# Redesigning a minibinder against BLOC-1 subunit 6

The surface this binder covers is mainly one face of a long helix in biogenesis of lysosome-related organelles complex 1 (BLOC-1) subunit 6. Leucines and isoleucines form a hydrophobic stripe along it, with a tyrosine near one end, a phenylalanine at the other and polar residues at the edges.

Target sequence: MSGAGWTREEAEVVADGGSIDASPDEGVVEDLPIIDEKAVEQLTEGLISHYLPDLQRSKSALHELTQNQVVLLETLEQEITKFKECNYILDVDALFSEAKNYHSKLVNIRNEMMMLHEKTSKLKKRALKLQQKRQKEELEQEQQREKELEREKQLTAKPARRT

Starting binder: SEAAEKFAERLERIIELLSNEYRKFEDIYEFVARFLNDIKEIGGDEETIEDAEDFLEEIEENMLNTEIIKDFAEKVLDEVEEAIEEES

This is the structural model for those sequences.
Amino acid sequence: MSGAGWTREEAEVVADGGSIDASPDEGVVEDLPIIDEKAVEQLTEGLISHYLPDLQRSKSALHELTQNQVVLLETLEQEITKFKECNYILDVDALFSEAKNYHSKLVNIRNEMMMLHEKTSKLKKRALKLQQKRQKEELEQEQQREKELEREKQLTAKPARRT
Amino acid sequence: SEAAEKFAERLERIIELLSNEYRKFEDIYEFVARFLNDIKEIGGDEETIEDAEDFLEEIEENMLNTEIIKDFAEKVLDEVEEAIEEES
């Protein structure tokens, strides 16, 4: 099997055409929608919400790839050592030392990627809060429309009812 | 040299796995680069932009490291294959 834990959903990232990234510069001169900090914030929220699950999967996949790289390097070192003991000596000591140096760099890189995970988690929490607020506002608006429609029907002498 | 042939087969497998790792890093790099460009276009959070730029840099280092390890394994494989040919 593929072994990497990110393969299925990462391929779907290619379809991130940014449908919410409509160009606001082509608006009509007089009746522009509200183009302000709130509109920019809503576009940012939408973009983050679109990318955020894939960012988390990518971070997890990168973590696994980094660990796989460490394992592969260790496996290579072990195989070279076994071959060296069984046959005759290849002069690989310098290359072996270089491989160990890169292993140390990979460990340091892993620590730095944890910082991006924390930032992504903060953005996810903000996006979820904004989505919940927006859903709550939409529900309240729908309830107010229903109240207004019933009030209009009572004030305007009972028009014919429809289902 | 049956041992040498087995060792060469294991090296070829490791080289293949490293090539697959490189391609996976490339895919992640391209995704994060697109995310970064989209965030910049809408005037997104500067701290997120800096973190994404750092992430791309880390991916590039990992791609370089993977390539170097693969080149090392290929060099060892070439030496082993040459030794196998001398046996025939």

The binder has 88 residues and two helices. Helix 1 follows the stripe, from its F7 against target F83 to its I42 against target L43. Helix 2 runs back alongside and also reaches a later stretch of the target, including Y102 and L116.

All structures, and all verdicts on whether a change helps, harms or preserves binding, are computed rather than measured. Each round makes its changes to the running best, which is initially the starting binder.

## Round 1: L17G and E21I

Together, L17G and E21I are predicted to diminish binding. In the starting binder, L17 rests against target L72, while E21 lies along target L65 and hydrogen-bonds to N68. The variant cannot be placed reliably, so its contacts are unknown. Glycine removes a side chain and tends to loosen helices, and isoleucine's side chain cannot hydrogen-bond, so either could contribute. Neither is kept.

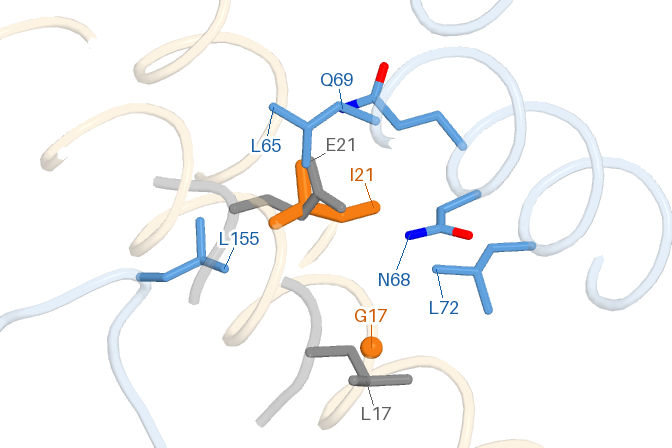
L17G and E21I near target L65, N68 and L72, with old side chains gray, new ones orange and target residues blue. Here and below, any dashes link polar atoms that lie close in one sampled model; the text counts only contacts that most of the models share.

## Round 2: F7A and A52R

With F7A and A52R, predicted affinity falls, and the starting design stays. Binder F7 spreads its ring across target E79, I80 and F83, whereas A52 has no consistent partner. No dependable pose emerges for the variant. Alanine is probably too small to cover that patch, although the bulky arginine may also interfere.

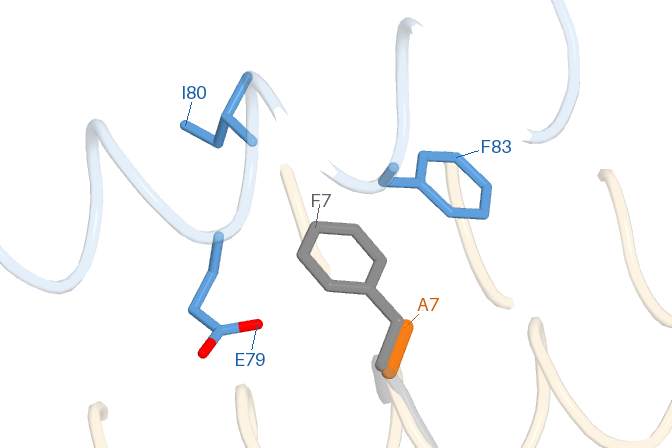
F7A near target E79, I80 and F83, with the variant overlaid on the earlier pose.

## Round 3: N62D, I68M and A83V

The combination of N62D, I68M and A83V gives a poorer predicted binder and is dropped. Beforehand, binder N62 meets target I109 and makes a backbone hydrogen bond with Q69, binder I68 leans on target Y102, and A83 has no lasting contact. The new arrangement is uncertain. A charge beside hydrophobic target I109 could be costly, but the changes cannot be separated.

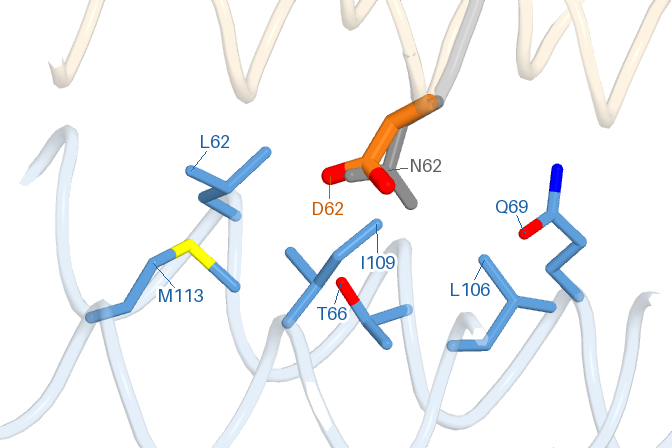
N62D overlaid on the earlier pose, among target L62, T66, Q69 and I109.

## Round 4: E21N and A83Q

E21N and A83Q are jointly predicted to boost binding, and both enter the running best. The shorter N21 still touches target L65 but gives up N68, hydrogen bond included. On binder helix 2, Q83 now grazes target I89 and L90. These contacts do not clearly explain the gain, though they suggest that the bond to target N68 is dispensable.

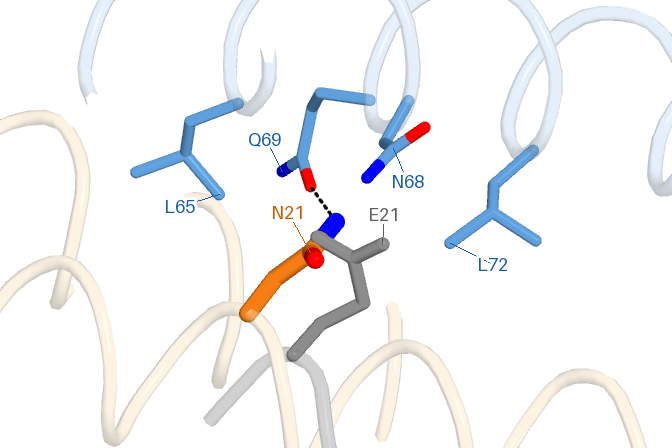
E21N beside target L65, N68, Q69 and L72.

## Round 5: F7Y and I68H

Predicted affinity falls sharply with F7Y and I68H, and both are discarded. The original side chains cover largely nonpolar surfaces, F7 around target I80 and F83, and I68 at target Y102. No trustworthy model of the new complex is available. Both replacements add polar groups, which may be costly to bury without hydrogen-bond partners.

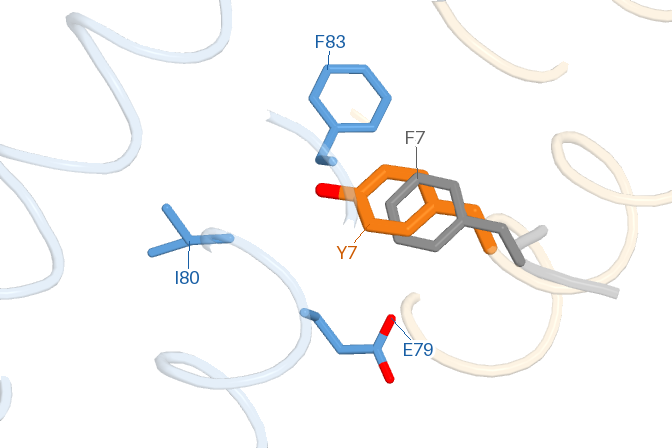
F7Y with target E79, I80 and F83.

## Round 6: F25M

F25M alone yields a better predicted binder and is carried forward. In the running best, F25 on helix 1 contacts target L65 and M113, whereas M25 lies against L62 and L65, both on the stripe. Binder I28, F35 and F55 also gain contact with target A61, L55 and K59, respectively. Methionine is hydrophobic but more flexible than a ring, which may let the helices settle together more closely.

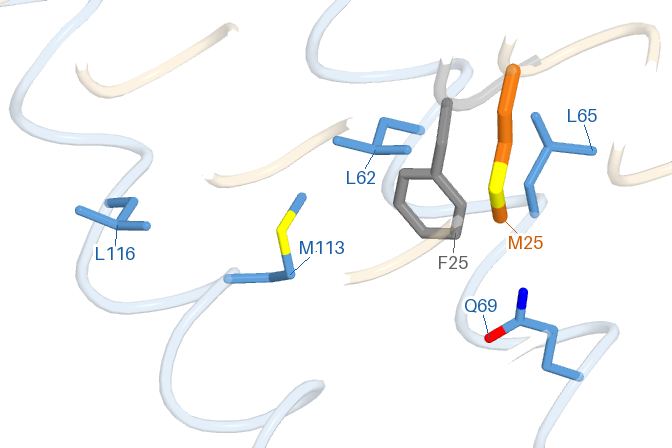
F25M among target L62, L65 and M113.

## Round 7: N21I and Q83L

The variant carrying N21I and Q83L is expected to be a much weaker binder, so N21 and Q83 stay. I21 retains target L65 and adds N68, while L83 skims target L90 and V92 instead of I89 and L90. The binder also shifts position. Local contacts offer little explanation, but extra hydrophobicity evidently does not guarantee a better prediction.

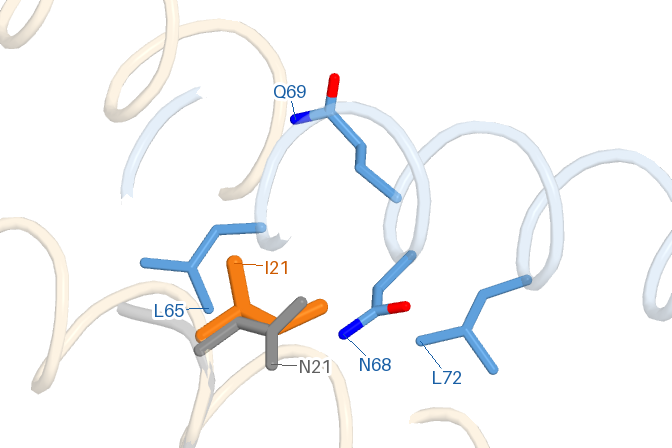
N21I near target L65 and N68, with the old binder superimposed on the new pose.

## Round 8: D27S and E58F

D27S with E58F is predicted to diminish binding greatly, and neither is retained. S27 loses the hydrogen bond that D27 makes to target S2. F58 keeps target L62 and adds E112 and L116. Although contacts appear elsewhere, binder F55 loses target K59 and binder N62 loses target L62. The new ring may disturb its neighbours' fit, or the missing hydrogen bond may matter.

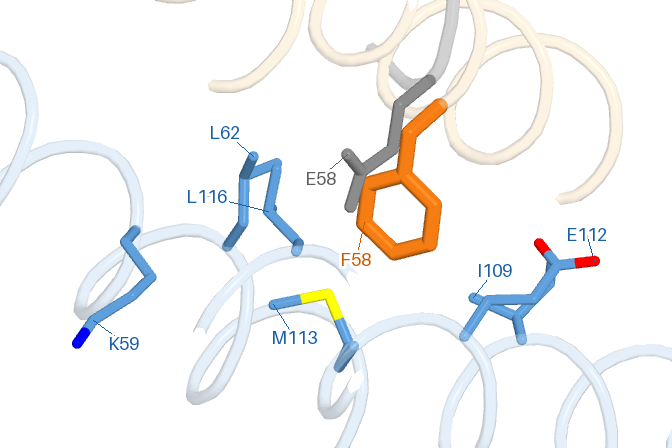
E58F among target K59, L62, E112 and L116.

## Round 9: F55Y and T66Q

Predicted affinity holds about level with F55Y and T66Q, leaving the running best as it is. The binder's ring at position 55 trades target S58 and K59 for L62 and L116. Q66 hydrogen-bonds to target Q69, just as threonine does. Keeping an aromatic residue at one site and a polar one at the other may explain the tolerance.

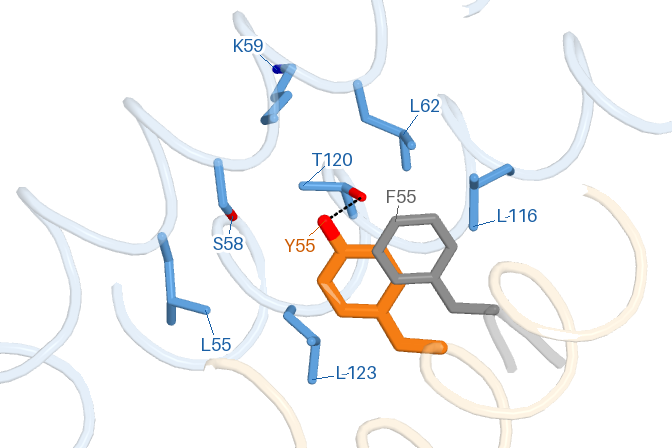
F55Y with target S58, K59, L62 and L116.

## Round 10: F31N and D38S

F31N and D38S make a poorer predicted binder and are set aside. Binder F31 covers target Y51, D54 and L55, but N31 only brushes S58. S38 preserves the hydrogen bond to target Y51 and the contact with L47, yet no longer nestles against the tyrosine, and the pose moves. Reduced coverage around target Y51 is a plausible cause.

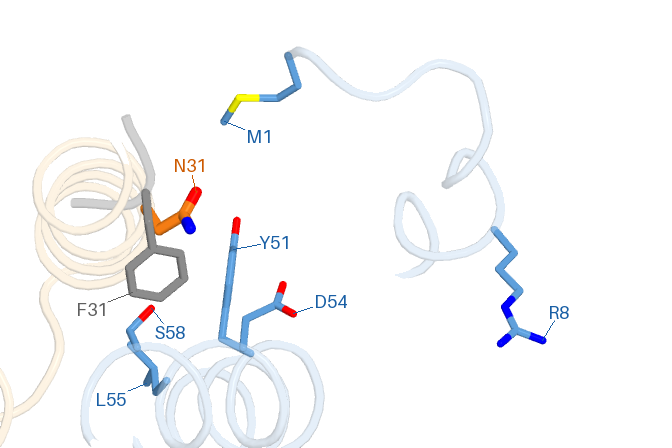
F31N near target Y51, D54, L55 and S58.

## Round 11: F72Y

On its own, F72Y leaves predicted binding essentially unchanged and is not adopted in this round. The helix 2 ring still meets target L76, I80, L95 and A99, losing only Y102. This site appears to accommodate a hydroxyl without profiting from it.

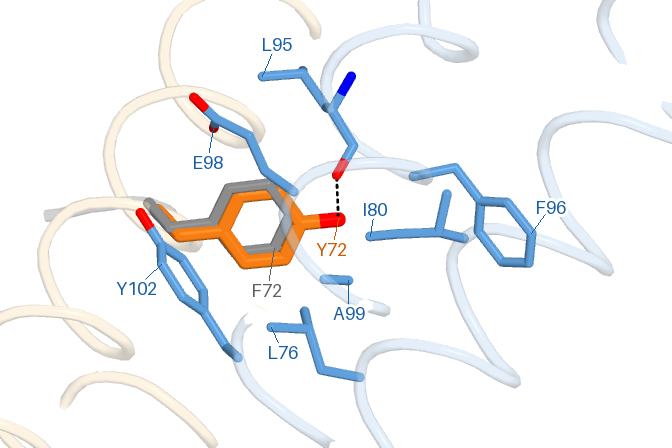
F72Y among target L76, I80, L95, A99 and Y102.

## Round 12: F7L, F35K and Q83W

With F7L, F35K and Q83W, the design is expected to bind more weakly, and the running best stands. L7 loses target I80. K35 keeps target Y51 and forms a salt bridge with D54, but abandons I48 and L55. W83 settles against target F83, I89 and L90. The binder shifts, and its F31 leaves target Y51 and L55. The additions seem unable to repay the lost coverage of the stripe.

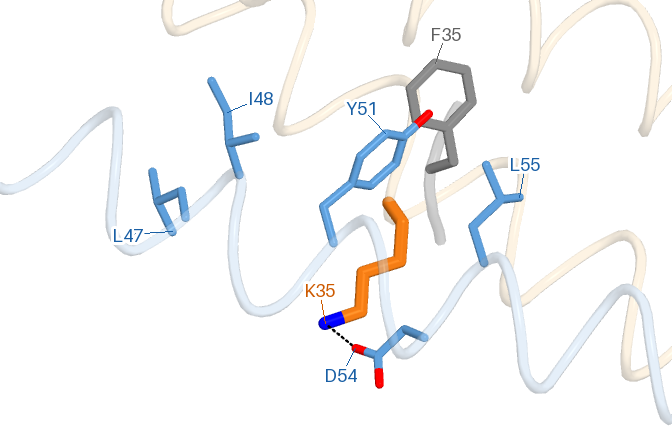
F35K beside target I48, Y51, D54 and L55.

## Round 13: D45P and N65D

Predicted affinity rises with D45P and N65D, so both are kept. In the binder's loop, D45 only grazes target T44 and R126, whereas P45 sits against T44. On helix 2, D65 turns faint contacts with target K105 and I109 into firmer ones, including a salt bridge to the lysine. Binder N21 also gains a hydrogen bond to the backbone of target L65. A stiffer loop, the charge pairing or both could be responsible.

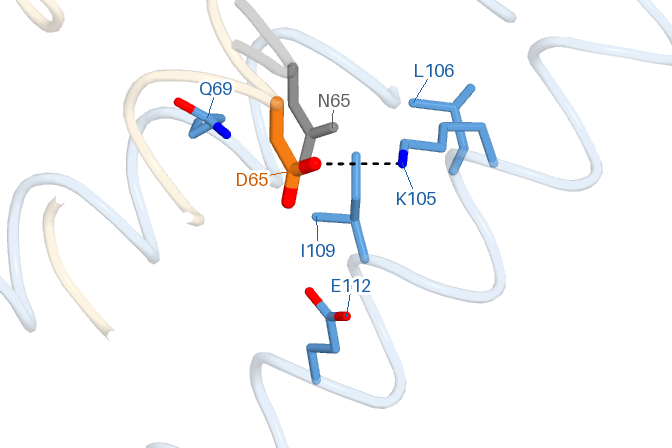
N65D near target Q69, K105, L106 and I109.

## Round 14: E79I

E79I is predicted to bind about as well as the running best and is not taken up. Binder E79 has no regular partner, while I79 reaches target L95. Elsewhere, binder D65 gains target L106, but binder E47 loses its salt bridge to target R126 and binder E58 leaves target L116. Gains and losses may cancel.

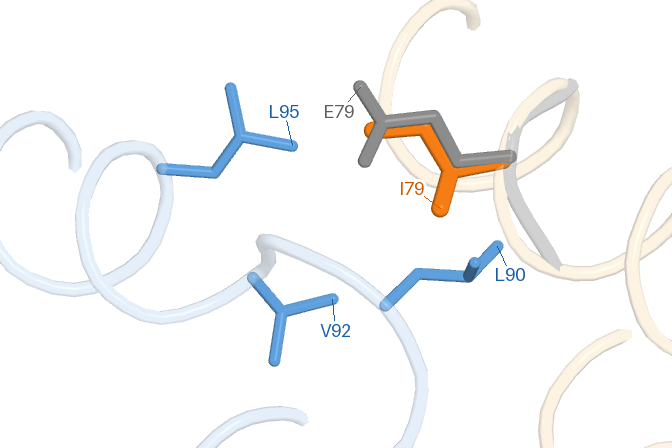
E79I near target L90, V92 and L95, with the old binder overlaid on the new pose.

## Round 15: T48Y, F72Y and E82A

T48Y, F72Y and E82A together are predicted to boost binding, and all join the running best. Where T48 scarcely reaches target I48, Y48 lies against both T44 and I48. Y72 keeps target I80 but loses L76, E98 and Y102, and binder position 82 has no stable contact either way. Some interactions elsewhere disappear, including binder N21's hydrogen bond. Since F72Y alone is neutral in round 11, fuller coverage by Y48 is a plausible explanation, though it is never tested separately.

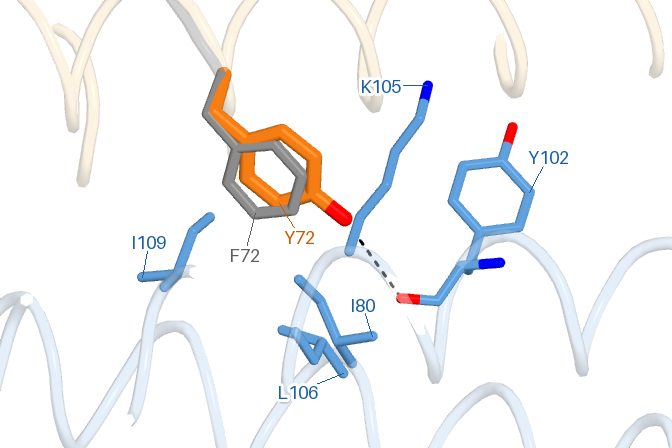
F72Y with target I80 and Y102, the old binder superimposed on the new pose.

## Round 16: A52M and E79I

Adding A52M and E79I produces a poorer predicted binder, and both are dropped. Neither original residue engages the target consistently. Now M52 brushes target L55 and L123, I79 meets target L90 and L95, and the pose shifts. E79I alone is neutral in round 14, so bulk at binder position 52 is the likelier cause, though the surrounding design differs.

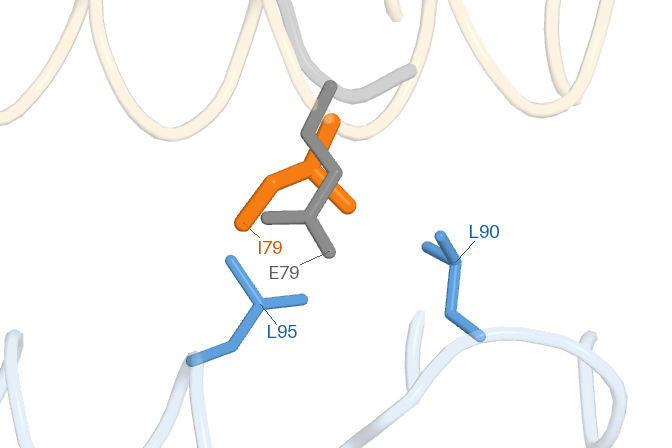
E79I beside target L90 and L95, with the old binder placed on the new pose.

## The resulting design

The overall best is the design from round 15, which is expected to be a far stronger binder than the start. It carries E21N, F25M, D45P, T48Y, N65D, F72Y, E82A and A83Q.

Final binder: SEAAEKFAERLERIIELLSNNYRKMEDIYEFVARFLNDIKEIGGPEEYIEDAEDFLEEIEENMLDTEIIKDYAEKVLDEVEAQIEEES

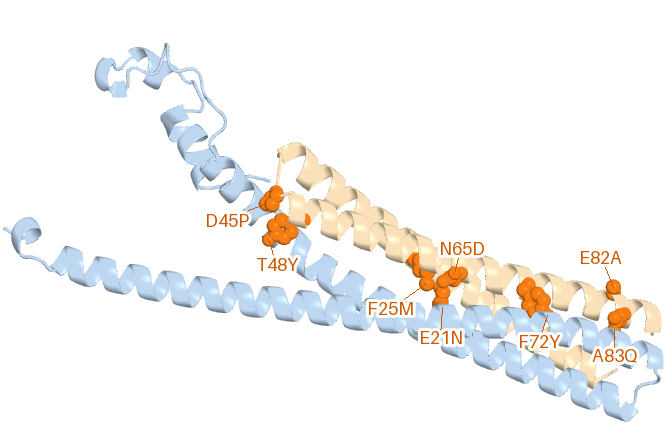
The whole final complex, with the target pale blue, the binder pale orange and side chains that differ from the start as orange spheres.

## What this target wants from a binder

The predictions favor continuous hydrophobic coverage of the long helix. Binder F7 covers target I80 and F83, binder I14, L17 and L18 cover target L72 and L76, and binder F31 and F35 cover target Y51 and L55. In the middle, against target L62 and L65, flexible methionine is preferred to phenylalanine at binder position 25, the only gain traced to a single change. Around target T44, the favored design places I42, P45 and Y48.

Polar residues line the edges, where binder R10 pairs with target E79, D38 with target Y51, N62 with target T66, and binder T66 with target Q69. The predictions also favor uncharged polar side chains at binder positions 21 and 83, taken as a pair. Binder D65 arrives in a favorable round, but its salt bridge is not among the final modelled contacts. Positions 55 and 72 appear to accept either phenylalanine or tyrosine.

The warnings come from combined changes and are therefore tentative. The predictions disfavor replacing binder F7, putting polar residues at 31 or 35, glycine at 17, isoleucine at 21, or large side chains at 52 and an aromatic ring at 58. They favor preserving the fit along the stripe over collecting extra contacts around it.